# Tuning a minibinder against a DUF2147 domain protein

One isoleucine distinguishes this site: an exposed greasy side chain on the target, with tyrosines close by and a run of acidic residues within the binder's reach. The target is a DUF2147 domain-containing protein from Polynucleobacter, and the sequence shown may be a single domain of it. The binder is a 68-residue minibinder.

Target sequence: MLKKQFILSACVLGLIAGNAHAQATDPAIGVWKTIDDKTNEPSSLIKIDEVNGKLEGTIIKTFPKPNEKPLVYCTLCKDDRKDKPILGMKIMTDLRRDKPGVWIDGKILDPEEGEIYRVKIATEDGKKMDVRGYIGVPLLGRTQVWYKAEQ

Starting binder sequence: PDEDALAFRAAERFLRRVARRSPNPADRRRARRLLRILERFGRGASLSEPAFRMLARFMRRMARRARQ

Structures and outcomes alike are computed: a structure prediction model's confidence in the interface stands in for the effect of each change, and nothing is measured.

The isoleucine is I135 of the target. In the starting model, binder residues F52, L55, A56 and M59, all on helix 3, pack against it, and F52 also covers Y117, Y134, G141 and R142. On the same helix, R53 forms salt bridges with the target's D110, E112 and E113, and R60 pairs with E115. At the other edge, E3 and D4 on helix 1 pair with the target's R132. Each mutant below is built on the template, the best design so far.

## 1. A10S, F52W, L55F and R60Y

Here A10S, F52W, L55F and R60Y are examined together. Predicted binding to the target is greatly diminished by them, and the template stays. In the template, A10 packs on L139, F52 and L55 on I135, and R60 pairs with E115. The mutant has no reliably placed interface, so its new contacts cannot be read. Y60 carries no positive charge for E115, which may contribute, but the four replacements are not separated.

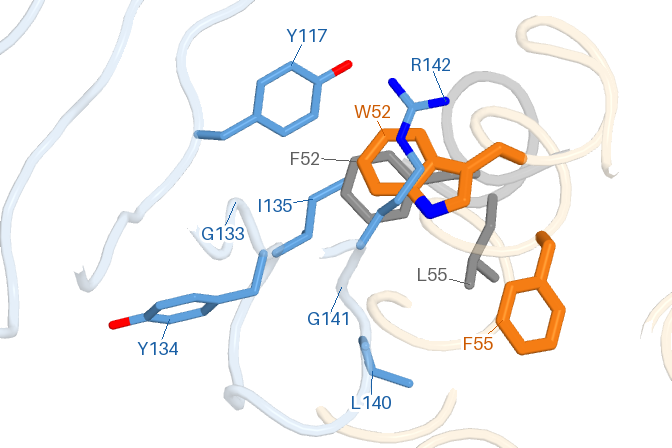
Close-up of F52W and L55F near target residues Y117, I135 and R142, with the old side chains gray, the new ones orange and the target's residues blue. Throughout, dashed lines are the polar contacts of just the one model drawn; the text follows the consensus of the predictions, so the two can differ.

## 2. A7Y and L47D

In the A7Y and L47D variant, recognition of the target is predicted to be far poorer than in the template, which is kept. A7, on helix 1, only grazes R132, L139, L140 and G141, while L47, in a loop, hydrogen-bonds to R142 through its own backbone. The model does not settle on a binding arrangement for the mutant. Tyrosine is much larger than alanine, so crowding at position 7 is a possible cause.

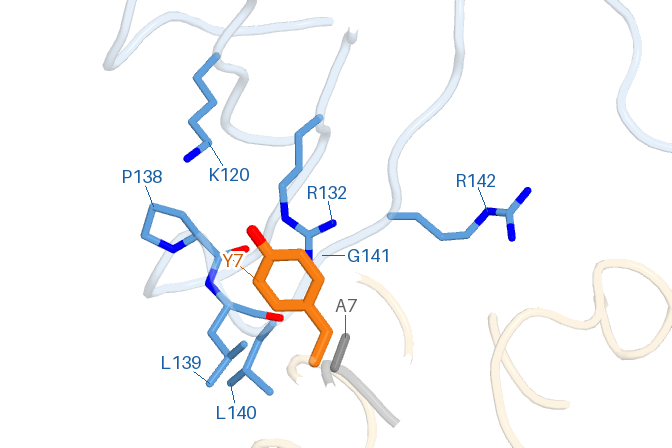
Close-up of A7Y near target residues R132, L139 and L140, with the variant laid onto the earlier design's pose.

## 3. L47R and R60N

Given L47R and R60N, the model would expect binding that is diminished, and the template remains in place. L47 offers its backbone to R142; R60 packs on E115, forms a salt bridge with it, and hydrogen-bonds through its side chain to the backbone of I116. Neither new side chain is placed with confidence. Neutral N60 cannot replace the salt bridge, a likely but unisolated part of the loss.

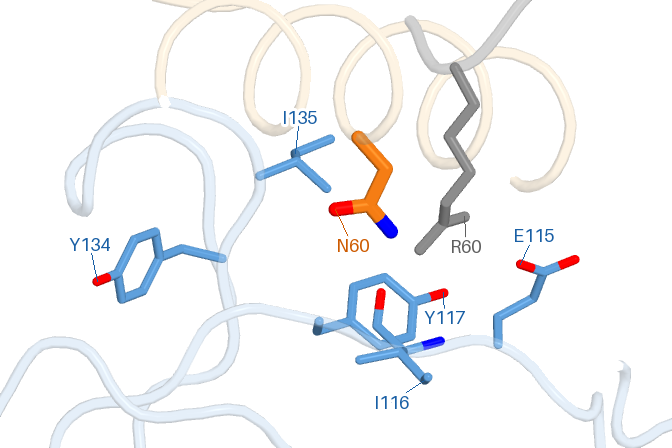
Close-up of R60N near target residues E115, I116 and Y117, with the variant laid onto the earlier design's pose.

## 4. E3D, D4E, A10I and S48Y

If the binder undergoes E3D, D4E, A10I and S48Y, its complex with the target is predicted to form far less readily. The template is unchanged. E3 and D4 both pair with R132, and D4 also reaches R142 and the backbone of T143; A10 packs on L139, and S48 merely grazes R142. The mutant's interface is unresolved. Both acidic replacements keep their negative charge, so charge alone does not explain the result.

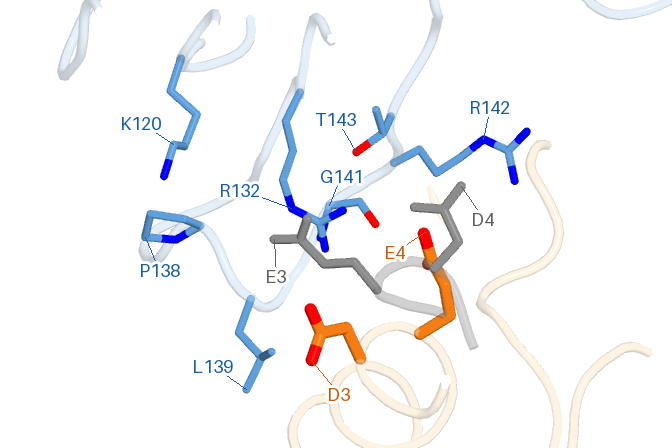
Close-up of E3D and D4E near target residues R132, R142 and T143.

## 5. R60E

R60E is evaluated alone for its effect on binding to the target, and the predicted call is unfavorable; the template stands. R60 packs on E115, pairs with it, and hydrogen-bonds to the backbone of I116. No dependable contacts can be assigned to E60. The likely reason is charge reversal, since glutamate would set a negative side chain against the target's own E115. Here the loss belongs to a single replacement.

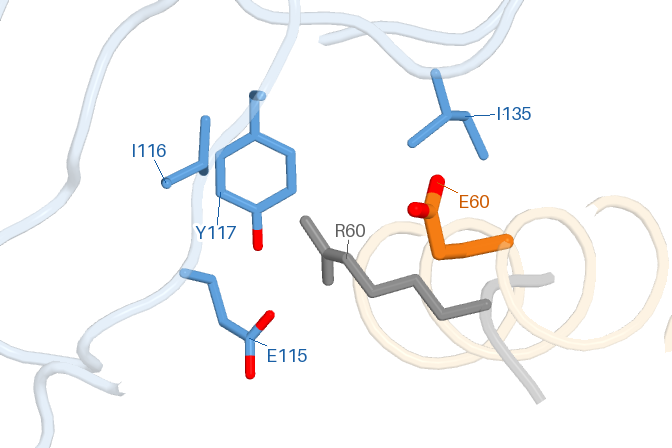
Close-up of R60E near target residues E115, I116 and Y117.

## 6. L6M, L47N, L55V and R60L

Here L6M, L47N, L55V and R60L are examined. Binding to the target is predicted to be diminished by them, and the template is retained. L6 has only a glancing contact with L139, L47 uses its backbone to hold R142, L55 packs on I135, and R60 pairs with E115. The new interface is too uncertain to describe. L60 is greasy and uncharged, so the probable loss of the E115 salt bridge is one candidate cause among the four replacements.

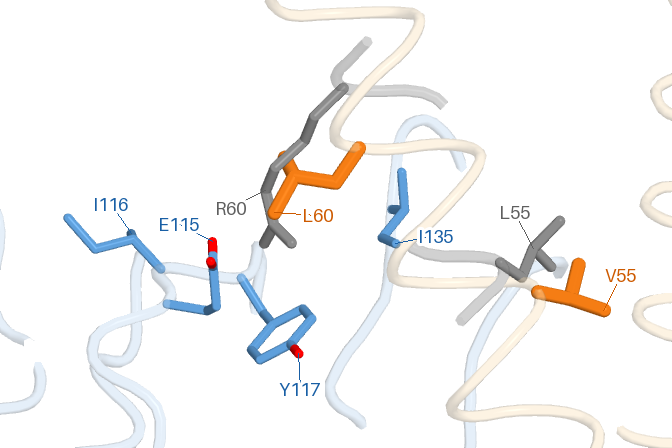
Close-up of L55V and R60L near target residues E115, Y117 and I135.

## 7. E49N and R53M

In the E49N and R53M variant, recognition of the target is predicted to be far poorer than in the template, which carries on unchanged. E49 packs on R142 but also lies close to D37 and D110, which share its negative charge. R53 pairs with D110, E112 and E113. The mutant's contacts are not resolved. M53 has no charge to offer those acids, which plausibly outweighs any relief from removing E49, though the pair is not tested apart.

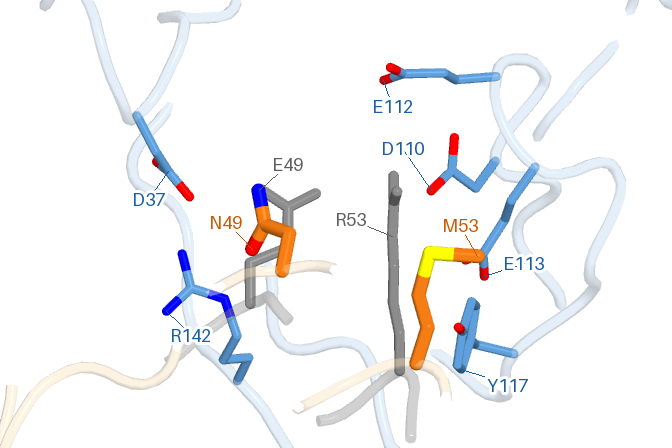
Close-up of E49N and R53M near target residues D37, D110, E112 and E113, with the variant laid onto the earlier design's pose.

## 8. R43P and E49L

Given R43P and E49L, the model would expect binding that is improved, and this mutant becomes the template. R43 has no steady contact with the target, whereas P43 packs on L139. L49 keeps the packing on R142 and, being neutral, no longer sets a negative charge near D37 and D110, a plausible source of the gain. The pose also shifts: D4 now packs on V137 and L139 and A7 on V137, while E3 and D4 give up their salt bridges with R132. The two replacements share the credit.

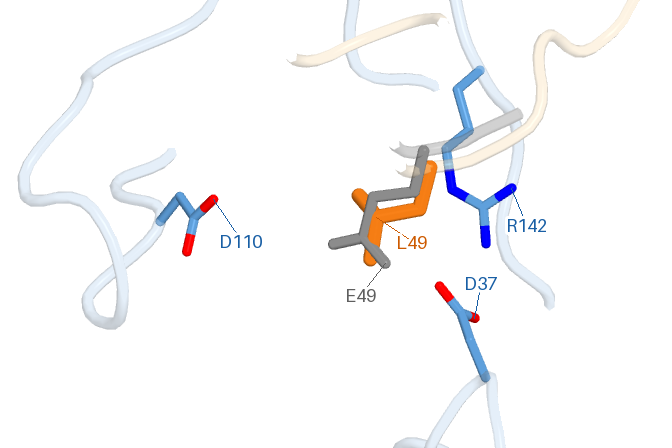
Close-up of E49L near target residues D37, D110 and R142.

## 9. F41K and A56G

If the binder undergoes F41K and A56G, its complex with the target is predicted to form more readily. Both replacements enter the template. Position 41, on helix 2, has no steady target contact before or after. A56 packs on Y117 and I135, while G56 only skims them. The contacts therefore do not explain the gain, and nothing shows which replacement matters.

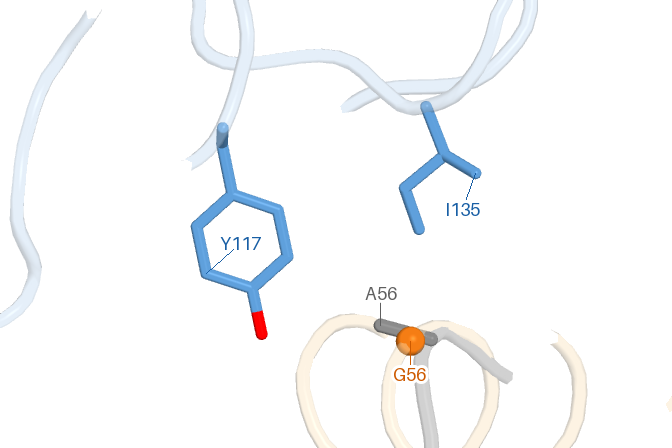
Close-up of A56G near target residues Y117 and I135.

## 10. D4I, G44W, A45H and R53Y

D4I, G44W, A45H and R53Y are evaluated for their effect on binding to the target, and the predicted call is strongly unfavorable. The template is kept. D4 packs on L139; the G44 backbone hydrogen-bonds to R132 and L139, and that of A45 to R132; R53 pairs with D110 and E112 and packs on E113. The mutant yields no trustworthy interface. Y53 is uncharged, so lost pairing with the acids may contribute.

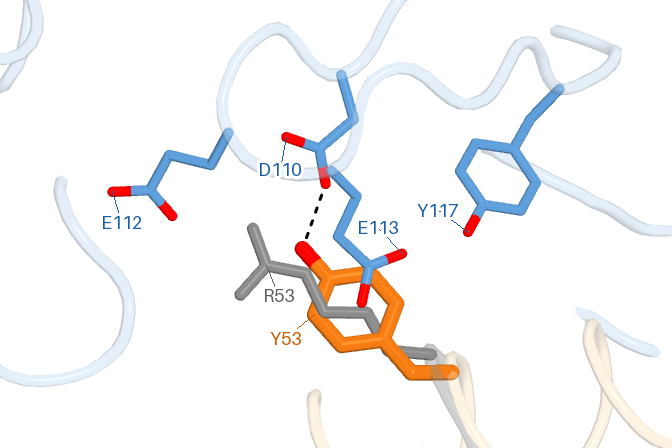
Close-up of R53Y near target residues D110, E112 and E113.

## 11. D4W, P43V, A45D and S46R

Here D4W, P43V, A45D and S46R are examined. Predicted binding to the target is greatly diminished by them, and the template does not change. D4 and P43 pack on L139, the A45 backbone hydrogen-bonds to R132, and the S46 side chain hydrogen-bonds to the backbone of T143. None of these contacts can be traced in the mutant. Losing the small serine's hydrogen bond is one possible reason, but the four replacements remain entangled.

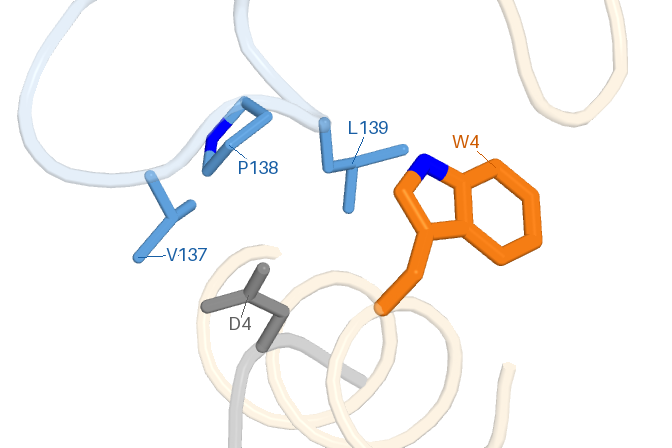
Close-up of D4W near target residues V137, P138 and L139.

## 12. L49I, F52V, R53A and L55N

In the L49I, F52V, R53A and L55N variant, recognition of the target is predicted to be far poorer than in the template, which survives. L49 packs on R142, L55 on I135 and L140, and R53 pairs with D110 and E112. F52 spans Y117, G133, Y134, I135, G141 and R142. The model gives no secure placement for the new side chains. V52 is smaller than phenylalanine and probably covers less of that surface.

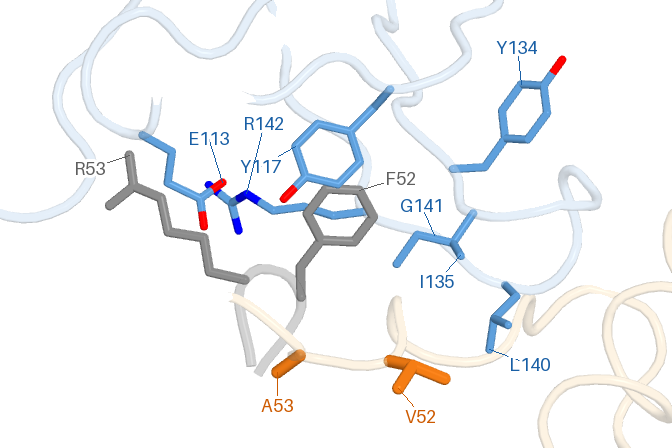
Close-up of F52V and R53A near target residues E113, Y117, I135 and R142, with the variant laid onto the earlier design's pose.

## 13. L38W, F52S, R53K and R60H

Given L38W, F52S, R53K and R60H, the model would expect binding that is greatly diminished, and the template holds. L38 packs on L140, F52 covers I135 and its neighbors, R53 pairs with D110 and E112, and R60 with E113 and E115. The mutant's interface cannot be read. K53 keeps the positive charge, so charge loss there is not the answer; small, polar S52 is a likelier contributor.

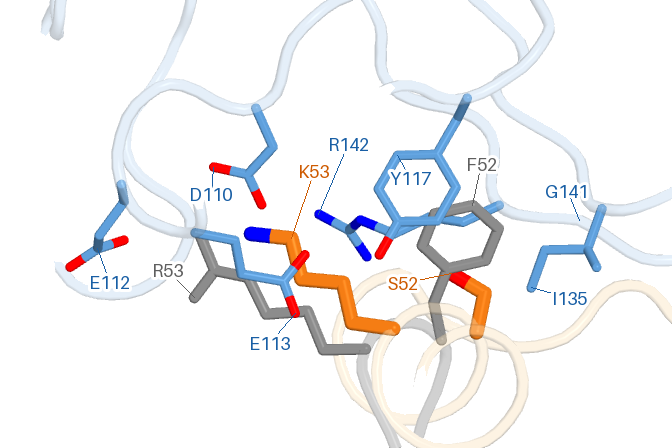
Close-up of F52S and R53K near target residues D110, E112, I135 and R142, with the variant laid onto the earlier design's pose.

## 14. F8Y

If the binder undergoes F8Y, its complex with the target is predicted to form more readily, and the replacement joins the template. F8, on helix 1, packs on L139 and L140, and Y8 packs on the same two leucines. The aromatic ring is retained and a hydroxyl is added, but the listed contacts do not show why this helps. As the only replacement, F8Y accounts for the whole predicted gain.

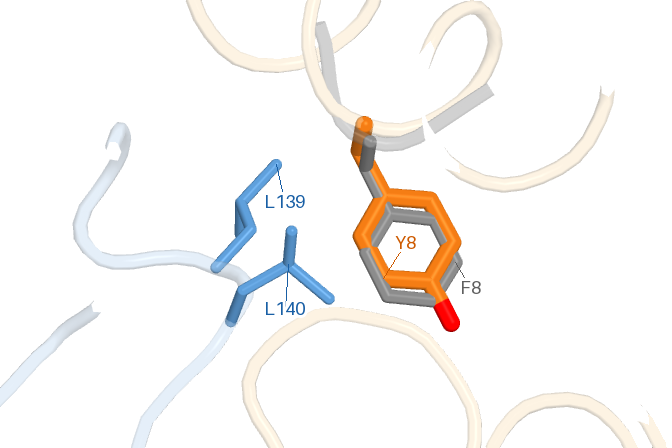
Close-up of F8Y near target residues L139 and L140.

## 15. S46L and L49F

S46L and L49F are evaluated for their effect on binding to the target, and the predicted call is strongly unfavorable; the template persists. S46 hydrogen-bonds through its side chain to the backbone of T143, and L49 packs on R142. The mutant shows no well-defined interface. The greasy side chain of L46 cannot form that hydrogen bond, a plausible reason, though L49F is not ruled out.

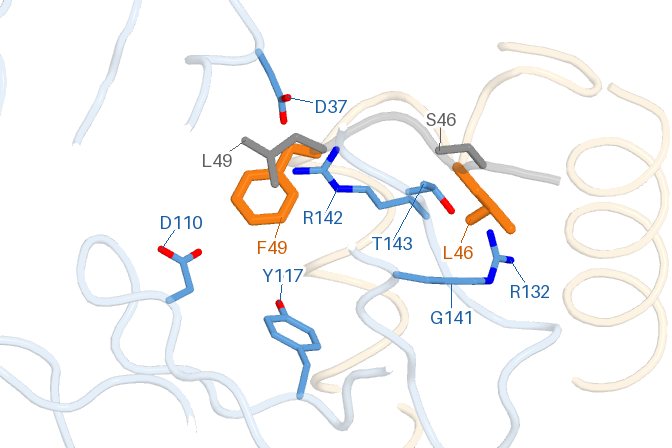
Close-up of S46L and L49F near target residues D110, R142 and T143.

## 16. R30F, L47S, F52R and G56R

Here R30F, L47S, F52R and G56R are examined. Predicted binding to the target is greatly diminished by them, leaving the template as it is. R30 makes no steady contact; L47 packs on G141 and hydrogen-bonds through its backbone to G141 and R142; F52 covers I135 and its surroundings; G56 barely meets Y117 and I135. The mutant's contacts are indeterminate. R52 would bring a positive charge to a greasy patch beside R142, a likely but unisolated fault.

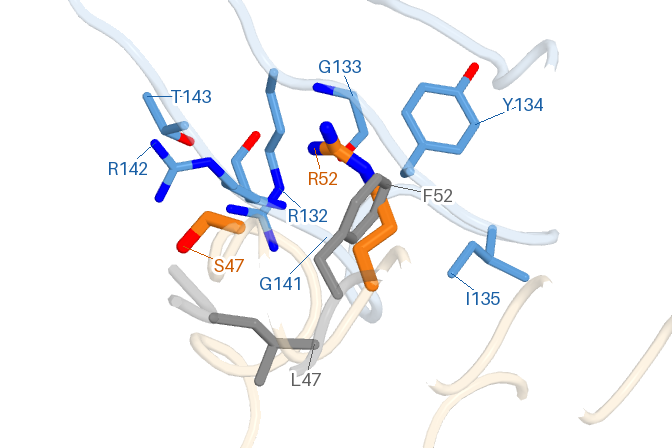
Close-up of L47S and F52R near target residues I135, G141 and R142, with the variant laid onto the earlier design's pose.

## 17. A7G, E12L, F14L and A26R

In the A7G, E12L, F14L and A26R variant, recognition of the target is predicted to be improved over the template, and all four replacements are adopted. A7 packs on V137, which G7 only brushes. Positions 12, 14 and 26 have no steady target contact before or after. D4 additionally packs on P138, but this small change does not clearly explain the gain, and no single replacement can claim it.

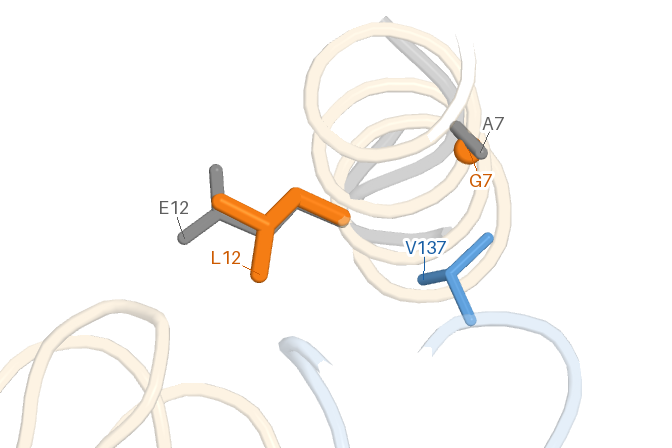
Close-up of A7G and E12L near target residue V137.

## The final design

The last mutant is the best overall, with predicted binding far better than that of the starting design. It combines A7G, F8Y, E12L, F14L, A26R, F41K, R43P, E49L and A56G.

Final binder sequence: PDEDALGYRAALRLLRRVARRSPNPRDRRRARRLLRILERKGPGASLSLPAFRMLGRFMRRMARRARQ

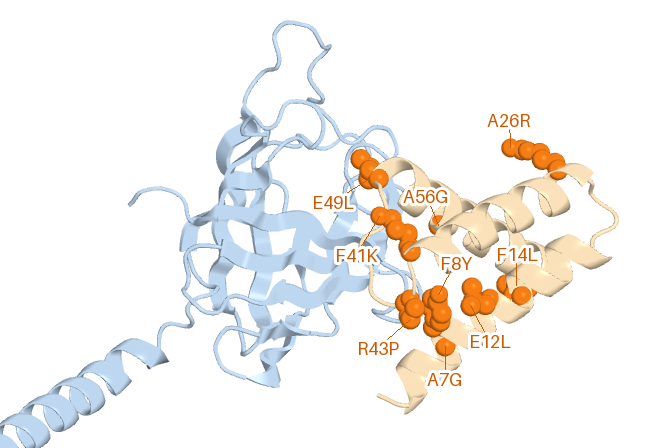
The whole final complex, with the target pale blue, the binder pale orange and the side chains that differ from the start shown as orange spheres.

## What this target wants from a binder

The predictions favor a helix 3 that joins a greasy center to positively charged flanks. F52 is central, covering I135, Y117 and Y134; tryptophan, valine, serine and arginine there all appear in losing mutants, though always in company. L55 supports it on I135 and L140, and phenylalanine, valine and asparagine fare no better, with the same caveat.

Arginine is favored at 53 and 60, facing D110, E112, E113 and E115. The evidence is firmest at 60, where glutamate fails alone; at 53 even lysine sits in a losing mutant, so positive charge may not suffice. Position 49 seems to suit neutral leucine, near D37 and D110, although its gain arrives with P43.

Around L139 and L140, Y8 is the one gain that stands alone, and P43 adds packing. The loop from 44 to 47 holds R132, G141, R142 and T143 largely through its backbone, with S46 adding a side-chain hydrogen bond. Bulky or charged replacements in this loop occur only in losing mutants, so small G44, A45 and S46, followed by L47, are the safer choice. Above all, the predictions advise against negative charge facing the target's acids and against disturbing F52. Gains at positions without target contact remain unexplained.